# Mutating a nanobody against a bacterial oxidase-domain protein

A loop tryptophan, offering both a broad aromatic ring and a backbone open to hydrogen bonding, marked the site on the target, a bacterial pyridoxamine 5'-phosphate oxidase N-terminal domain-containing protein. Every structure and binding outcome here came from computation rather than measurement.

Target sequence: MTLDPQVDHRLRTEQNLWLATVRPNGTPHLVAIWFVWVAEKIYLCTGGDSVKVRNLTQNPQVSLALEDGTRPIVIEGLARPIDHPPAAVVDEFQRKYAWNIAGDDTYTQVIEIEPKRIRA

Starting nanobody: QVQLQESGGGLVMTGGSLRLSCAVSGRTPSNYPIAWFRQAPGKEREFVSGMVWINGTTYSADSVKDRFTISRDKTKNTVYLQMNSLKPEDTAVYYCAADFDRIGPVSLDPEDYNYWGQGTQVTVSS

Numbering is sequential along each chain, and the parent is the best design so far. In the starting model, the binder's CDR3 loop paired the backbone of Ile103 with that tryptophan, Trp34. CDR2 lay against target Trp34 and Trp99, while CDR1 reached target Asp49 and Asp105.

## Aspartate 99 to glutamate

Mutating aspartate 99 to glutamate in CDR3 was predicted to compromise binding. The aspartate had only grazed target Lys52, and the longer mutant side chain left the binder without a reliable placement. So faint a contact did not explain the loss.

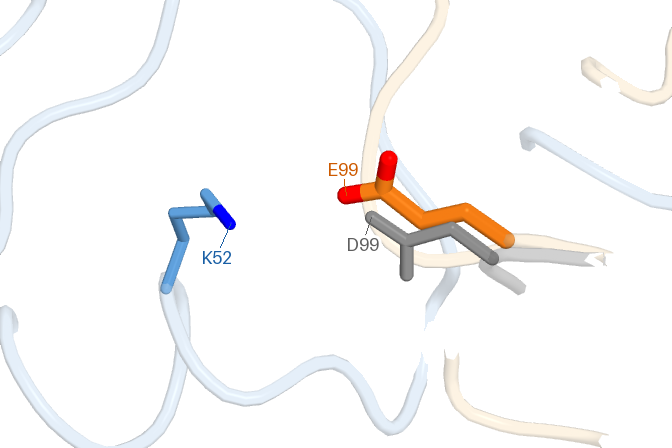
Aspartate 99 to glutamate near target Lys52, with the old side chain gray, the new one orange and the target blue. The close-ups each come from a single predicted structure, whose polar contacts are dashed; a bond that most other predictions lack is treated as absent in the text.

## Proline 29 to threonine and isoleucine 54 to valine

Proline 29 to threonine with isoleucine 54 to valine produced far tighter predicted binding, and this mutant became the parent. In CDR1, the proline had made no lasting contact, whereas the Thr29 backbone hydrogen-bonded to target Asp105. In CDR2, position 54 moved from target Trp99 to Trp34.

The binder shifted, gaining hydrogen bonds from Arg27 to target Thr106 and from Thr28 to target Asp105, while giving up some CDR3 contacts. Removing the rigid proline may have let CDR1 settle against the target, but neither mutation was tested alone.

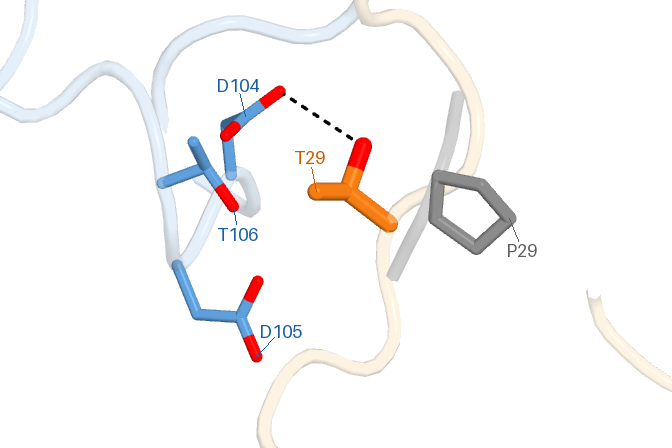
Proline 29 to threonine near target Asp104, Asp105 and Thr106, with the old binder laid onto the new pose.

## Valine 52 to histidine

With valine 52 mutated to histidine, recognition of the target was expected to deteriorate. Both CDR2 side chains rested on target Trp34, and binder Asp101 regained a backbone hydrogen bond to target Thr46. The indole ring may have preferred a compact, nonpolar neighbour.

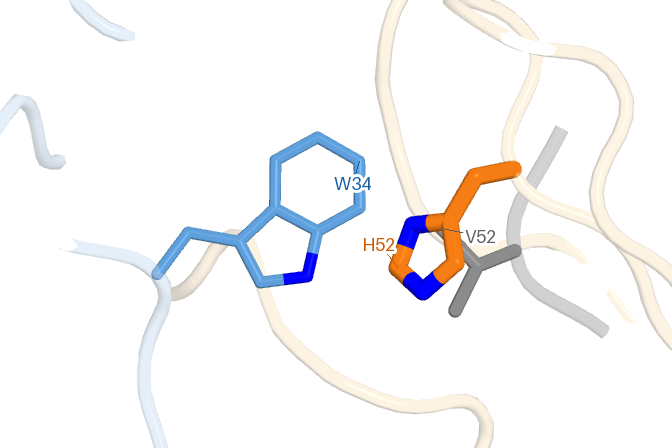
Valine 52 to histidine beside target Trp34.

## Proline 105 to glycine

When proline 105 became glycine, the complex was predicted to form far less readily. This CDR3 proline had sat against target Asn16 and Ala32, and the mutant found no dependable pose. Glycine probably removed both a packing surface and a restraint on the loop.

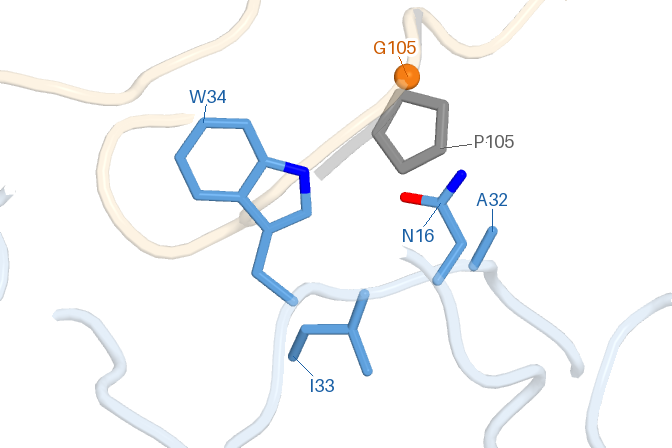
Proline 105 to glycine, laid onto the parent's pose near target Asn16, Ala32, Ile33 and Trp34.

## Arginine 102 to glutamate

The arginine 102 to glutamate mutant was modelled as binding less tightly than the parent. This CDR3 position kept its packing with target Val31 and Ile33, but exchanged a hydrogen bond to the Ala32 backbone for a salt bridge with Lys52. The new charge pair may not have repaid the cost of stripping water from a carboxylate beside nonpolar residues.

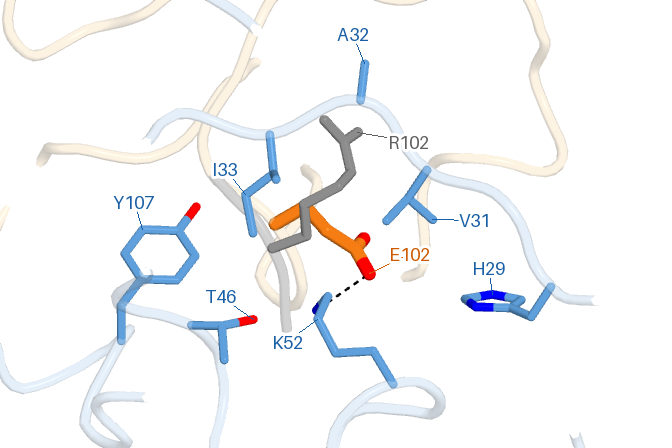
Arginine 102 to glutamate among target Val31, Ala32, Ile33 and Lys52.

## Proline 33 to phenylalanine and aspartate 99 to tyrosine

Proline 33 to phenylalanine with aspartate 99 to tyrosine appeared, by computation, to compromise binding severely. In the parent, Pro33 of CDR1 had brushed target Tyr107, to which the Asp99 backbone hydrogen-bonded. The mutant could not be placed with confidence. The added rings may have crowded the loops, though their effects were not separated.

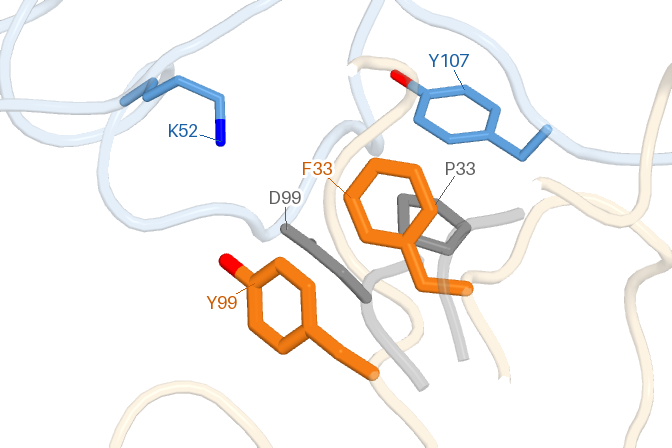
Proline 33 to phenylalanine and aspartate 99 to tyrosine near target Lys52 and Tyr107.

## Arginine 102 to threonine

Arginine 102 to threonine produced tighter predicted binding than the parent and was carried forward. Threonine lost the bond to target Ala32 but kept contact with Val31 and Ile33, adding packing and a hydrogen bond with Lys52. Its methyl and hydroxyl groups plausibly suited this mixed surface without setting a positive charge beside the lysine. Binder Asp101 also recovered its bond to target Thr46, although less favored mutants had done the same.

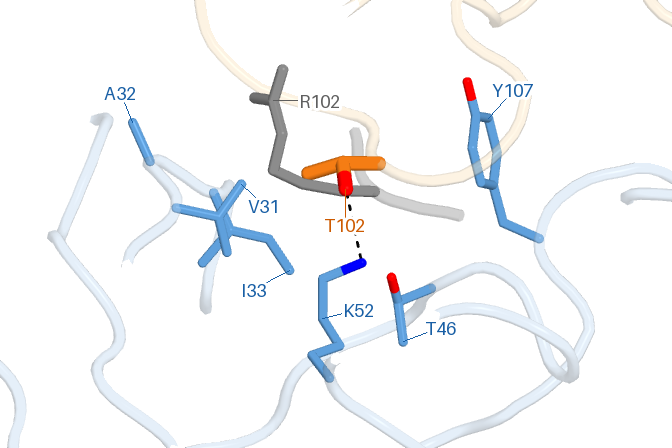
Arginine 102 to threonine among target Val31, Ile33, Thr46 and Lys52.

## Tyrosine 32 to serine and isoleucine 103 to glycine

With tyrosine 32 mutated to serine and isoleucine 103 to glycine, predicted recognition deteriorated sharply. In CDR1, serine replaced packing against target Tyr107 with a hydrogen bond. In CDR3, glycine lost the backbone pairing with target Trp34 and the packing against Trp34, Trp99 and Tyr107. CDR1's bonds to target Asp105 also disappeared. Lost nonpolar contact was a likely cause, but neither mutation could be blamed alone.

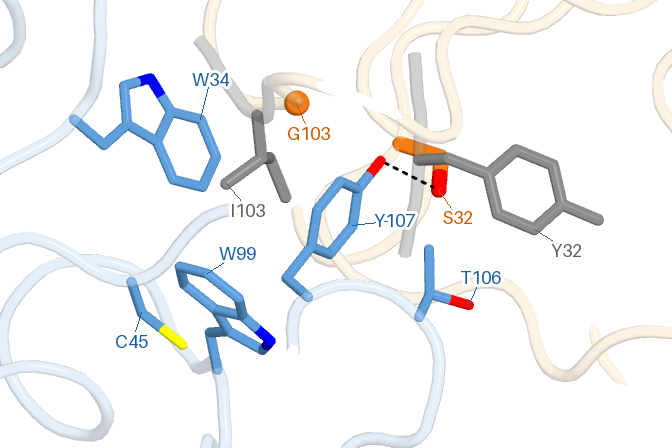
Tyrosine 32 to serine and isoleucine 103 to glycine near target Trp34, Trp99 and Tyr107.

## Aspartate 99 to glutamate in the Thr102 parent

The aspartate 99 to glutamate mutant of this parent was predicted to bind far less tightly, and it had no trustworthy pose. Asp99 had bonded to target Tyr107 through its backbone, which glutamate shares. The aspartate side chain may therefore have mattered for shaping CDR3.

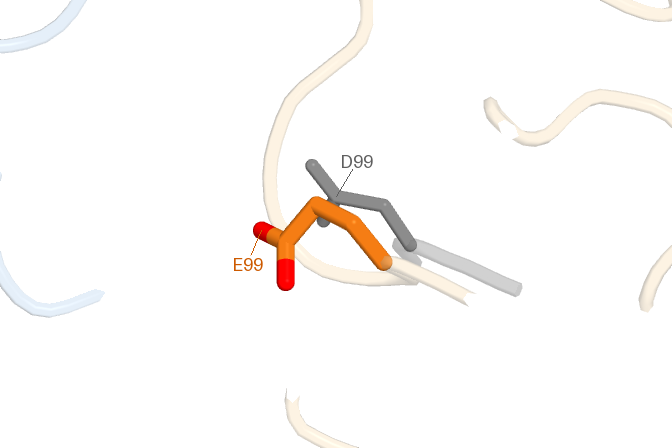
Aspartate 99 to glutamate, with no target residue close enough to be drawn.

## Aspartate 101 to glutamine

When aspartate 101 became glutamine, the complex was expected to form about as readily, and the parent was retained. Both residues used their backbone to hydrogen-bond with target Thr46, Gly47 and Lys52, and both leaned on Ser50. This reliance on the main chain probably explained the tolerance.

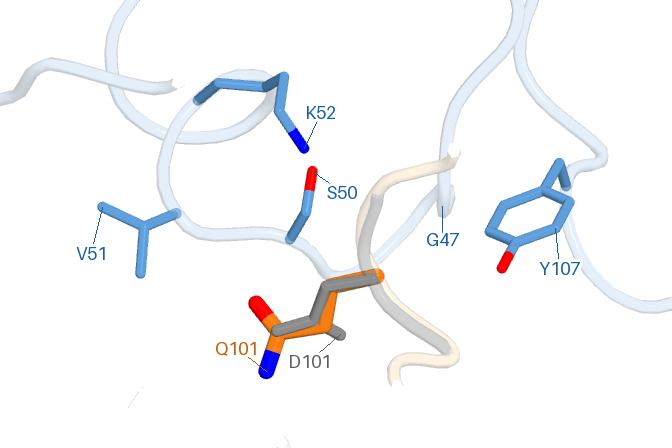
Aspartate 101 to glutamine near target Gly47, Ser50 and Lys52.

## Threonine 102 to alanine

Threonine 102 to alanine was computed to compromise binding greatly, leaving no convincing pose. Alanine lacked the hydroxyl that could bond to target Lys52 and presumably offered too little surface to Val31 and Ile33. Smallness alone was evidently not enough.

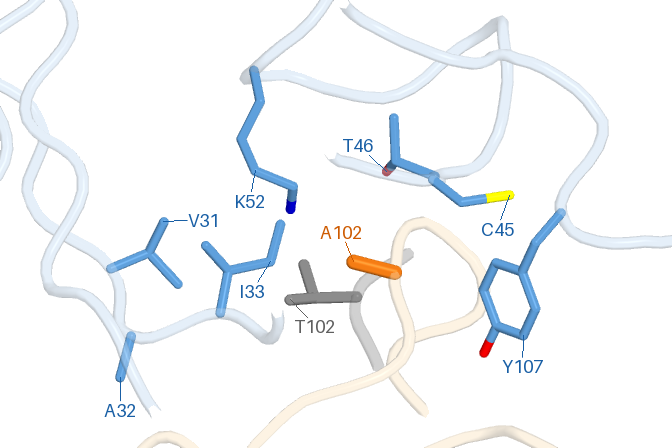
Threonine 102 to alanine among target Val31, Ile33 and Lys52.

## Aspartate 99 to glutamate and aspartate 101 to threonine

Aspartate 99 to glutamate with aspartate 101 to threonine produced far looser predicted binding. The parent's backbone at these positions had bonded to target Tyr107, Thr46, Gly47 and Lys52, but the mutant's placement was uncertain. Glu99 alone had already caused a large loss, so little could be inferred about Thr101.

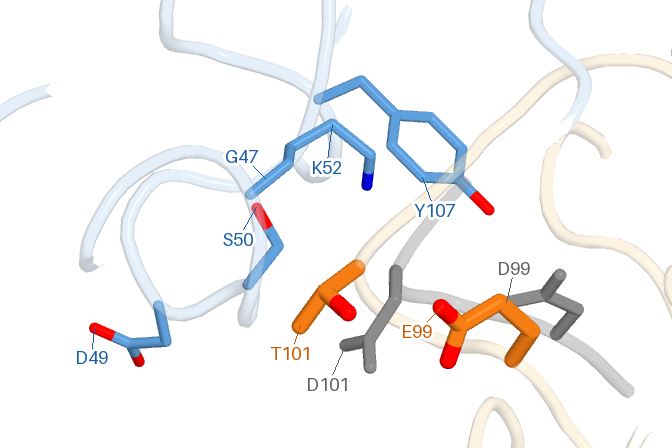
Aspartate 99 to glutamate and aspartate 101 to threonine near target Gly47, Ser50, Lys52 and Tyr107.

## Aspartate 99 and threonine 102 to phenylalanine

With aspartate 99 and threonine 102 both mutated to phenylalanine, modelled recognition deteriorated greatly. Position 99 lost its bond to target Tyr107 and merely skimmed Lys52. Phe102 lay against target Ile33, Thr46 and Lys52 without threonine's hydrogen bond. New contacts with target Arg23 and His29, alongside lost ones with Asp105 and Trp99, suggested that the bulk had displaced the binder.

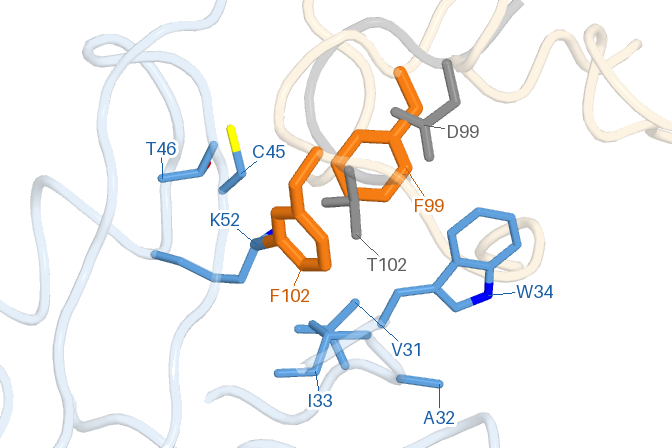
Aspartate 99 and threonine 102 to phenylalanine near target Val31, Ile33, Thr46 and Lys52.

## Arginine 27 to serine and phenylalanine 100 to alanine

When arginine 27 became serine and phenylalanine 100 became alanine, the complex was predicted to form much less readily. Both had held target Thr106, Arg27 of CDR1 by a hydrogen bond and Phe100 of CDR3 by packing. Their short replacements scarcely reached it, and binder Asn31 lost contact with target Trp99. Binder Tyr32 gained contact with Thr106, apparently without compensating for the pair.

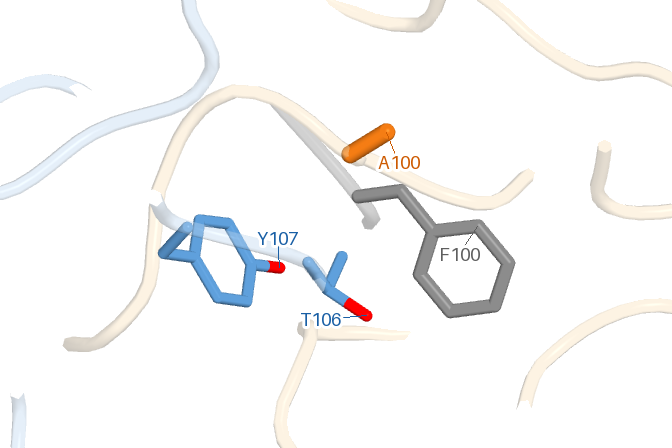
Phenylalanine 100 to alanine near target Thr106 and Tyr107.

## Asparagine 55 to aspartate and glycine 104 to serine

The mutant combining asparagine 55 to aspartate and glycine 104 to serine was modelled as binding far less tightly, with no reliable pose. Asn55 of CDR2 had rested on target Trp34, while Gly104 of CDR3 lightly touched Asn16, Ala32, Ile33 and Trp34. A charge beside the indole, a side chain in a tight turn, or both could have been responsible.

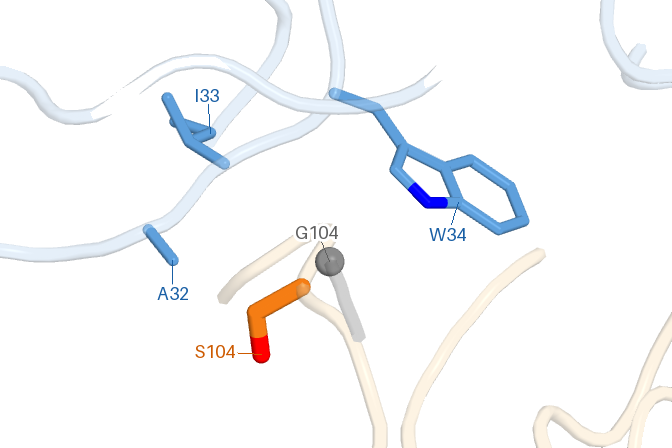
Glycine 104 to serine, laid onto the parent's pose near target Ala32, Ile33 and Trp34.

## Threonine 102 to phenylalanine

Threonine 102 to phenylalanine alone was predicted to compromise binding severely. The ring reached target Leu19 and Leu44, and binder Asp101 and Asp112 gained salt bridges with target Lys52. However, threonine's hydrogen bond vanished, as did those from binder Thr28 and Thr29 to target Asp105. Accommodating the ring seemed to cost CDR1 its hold.

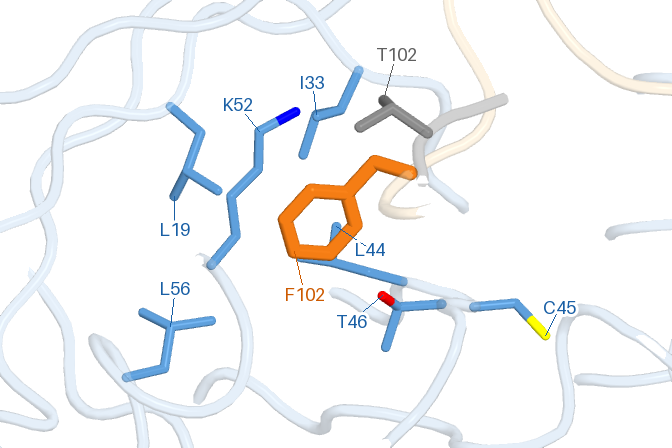
Threonine 102 to phenylalanine among target Leu19, Ile33, Leu44, Thr46 and Lys52.

## The final design and the target's preferences

The best design combined proline 29 to threonine, isoleucine 54 to valine and arginine 102 to threonine. Its interface was modelled with confidence, and its predicted binding was far better than at the start.

Final nanobody: QVQLQESGGGLVMTGGSLRLSCAVSGRTTSNYPIAWFRQAPGKEREFVSGMVWVNGTTYSADSVKDRFTISRDKTKNTVYLQMNSLKPEDTAVYYCAADFDTIGPVSLDPEDYNYWGQGTQVTVSS

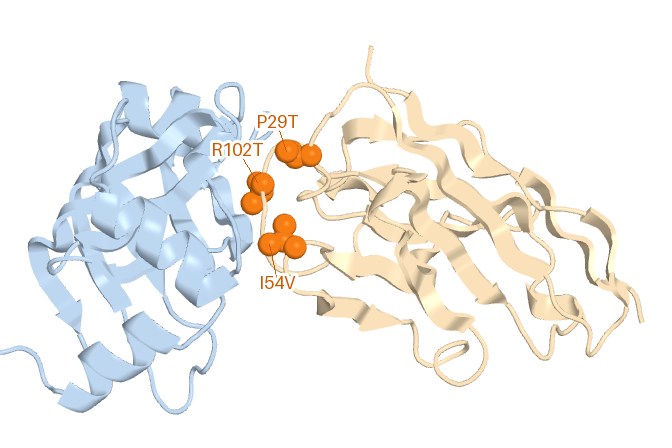
The whole final complex, with the target pale blue, the binder pale orange and the mutated side chains as orange spheres.

The predictions favored a CDR3 anchored through its backbone at positions 99, 101 and 103, with nonpolar Ile103 against the target's aromatic residues and a compact, hydroxyl-bearing Thr102 between target Val31, Ile33 and Lys52. They favored keeping Asp99 and Pro105, while position 101 accepted glutamine. Around this core, they favored CDR2 valines on the target's tryptophans and CDR1 hydrogen bonds to target Asp105 and Thr106. Support for binder Arg27, Tyr32, Phe100, Ile103 and Gly104, like that for Thr29 and Val54, came only from paired mutations.

The changes to avoid, by these predictions, were a larger residue at binder position 99, histidine at 52, glycine at 105, and an acidic, very small or aromatic side chain at 102.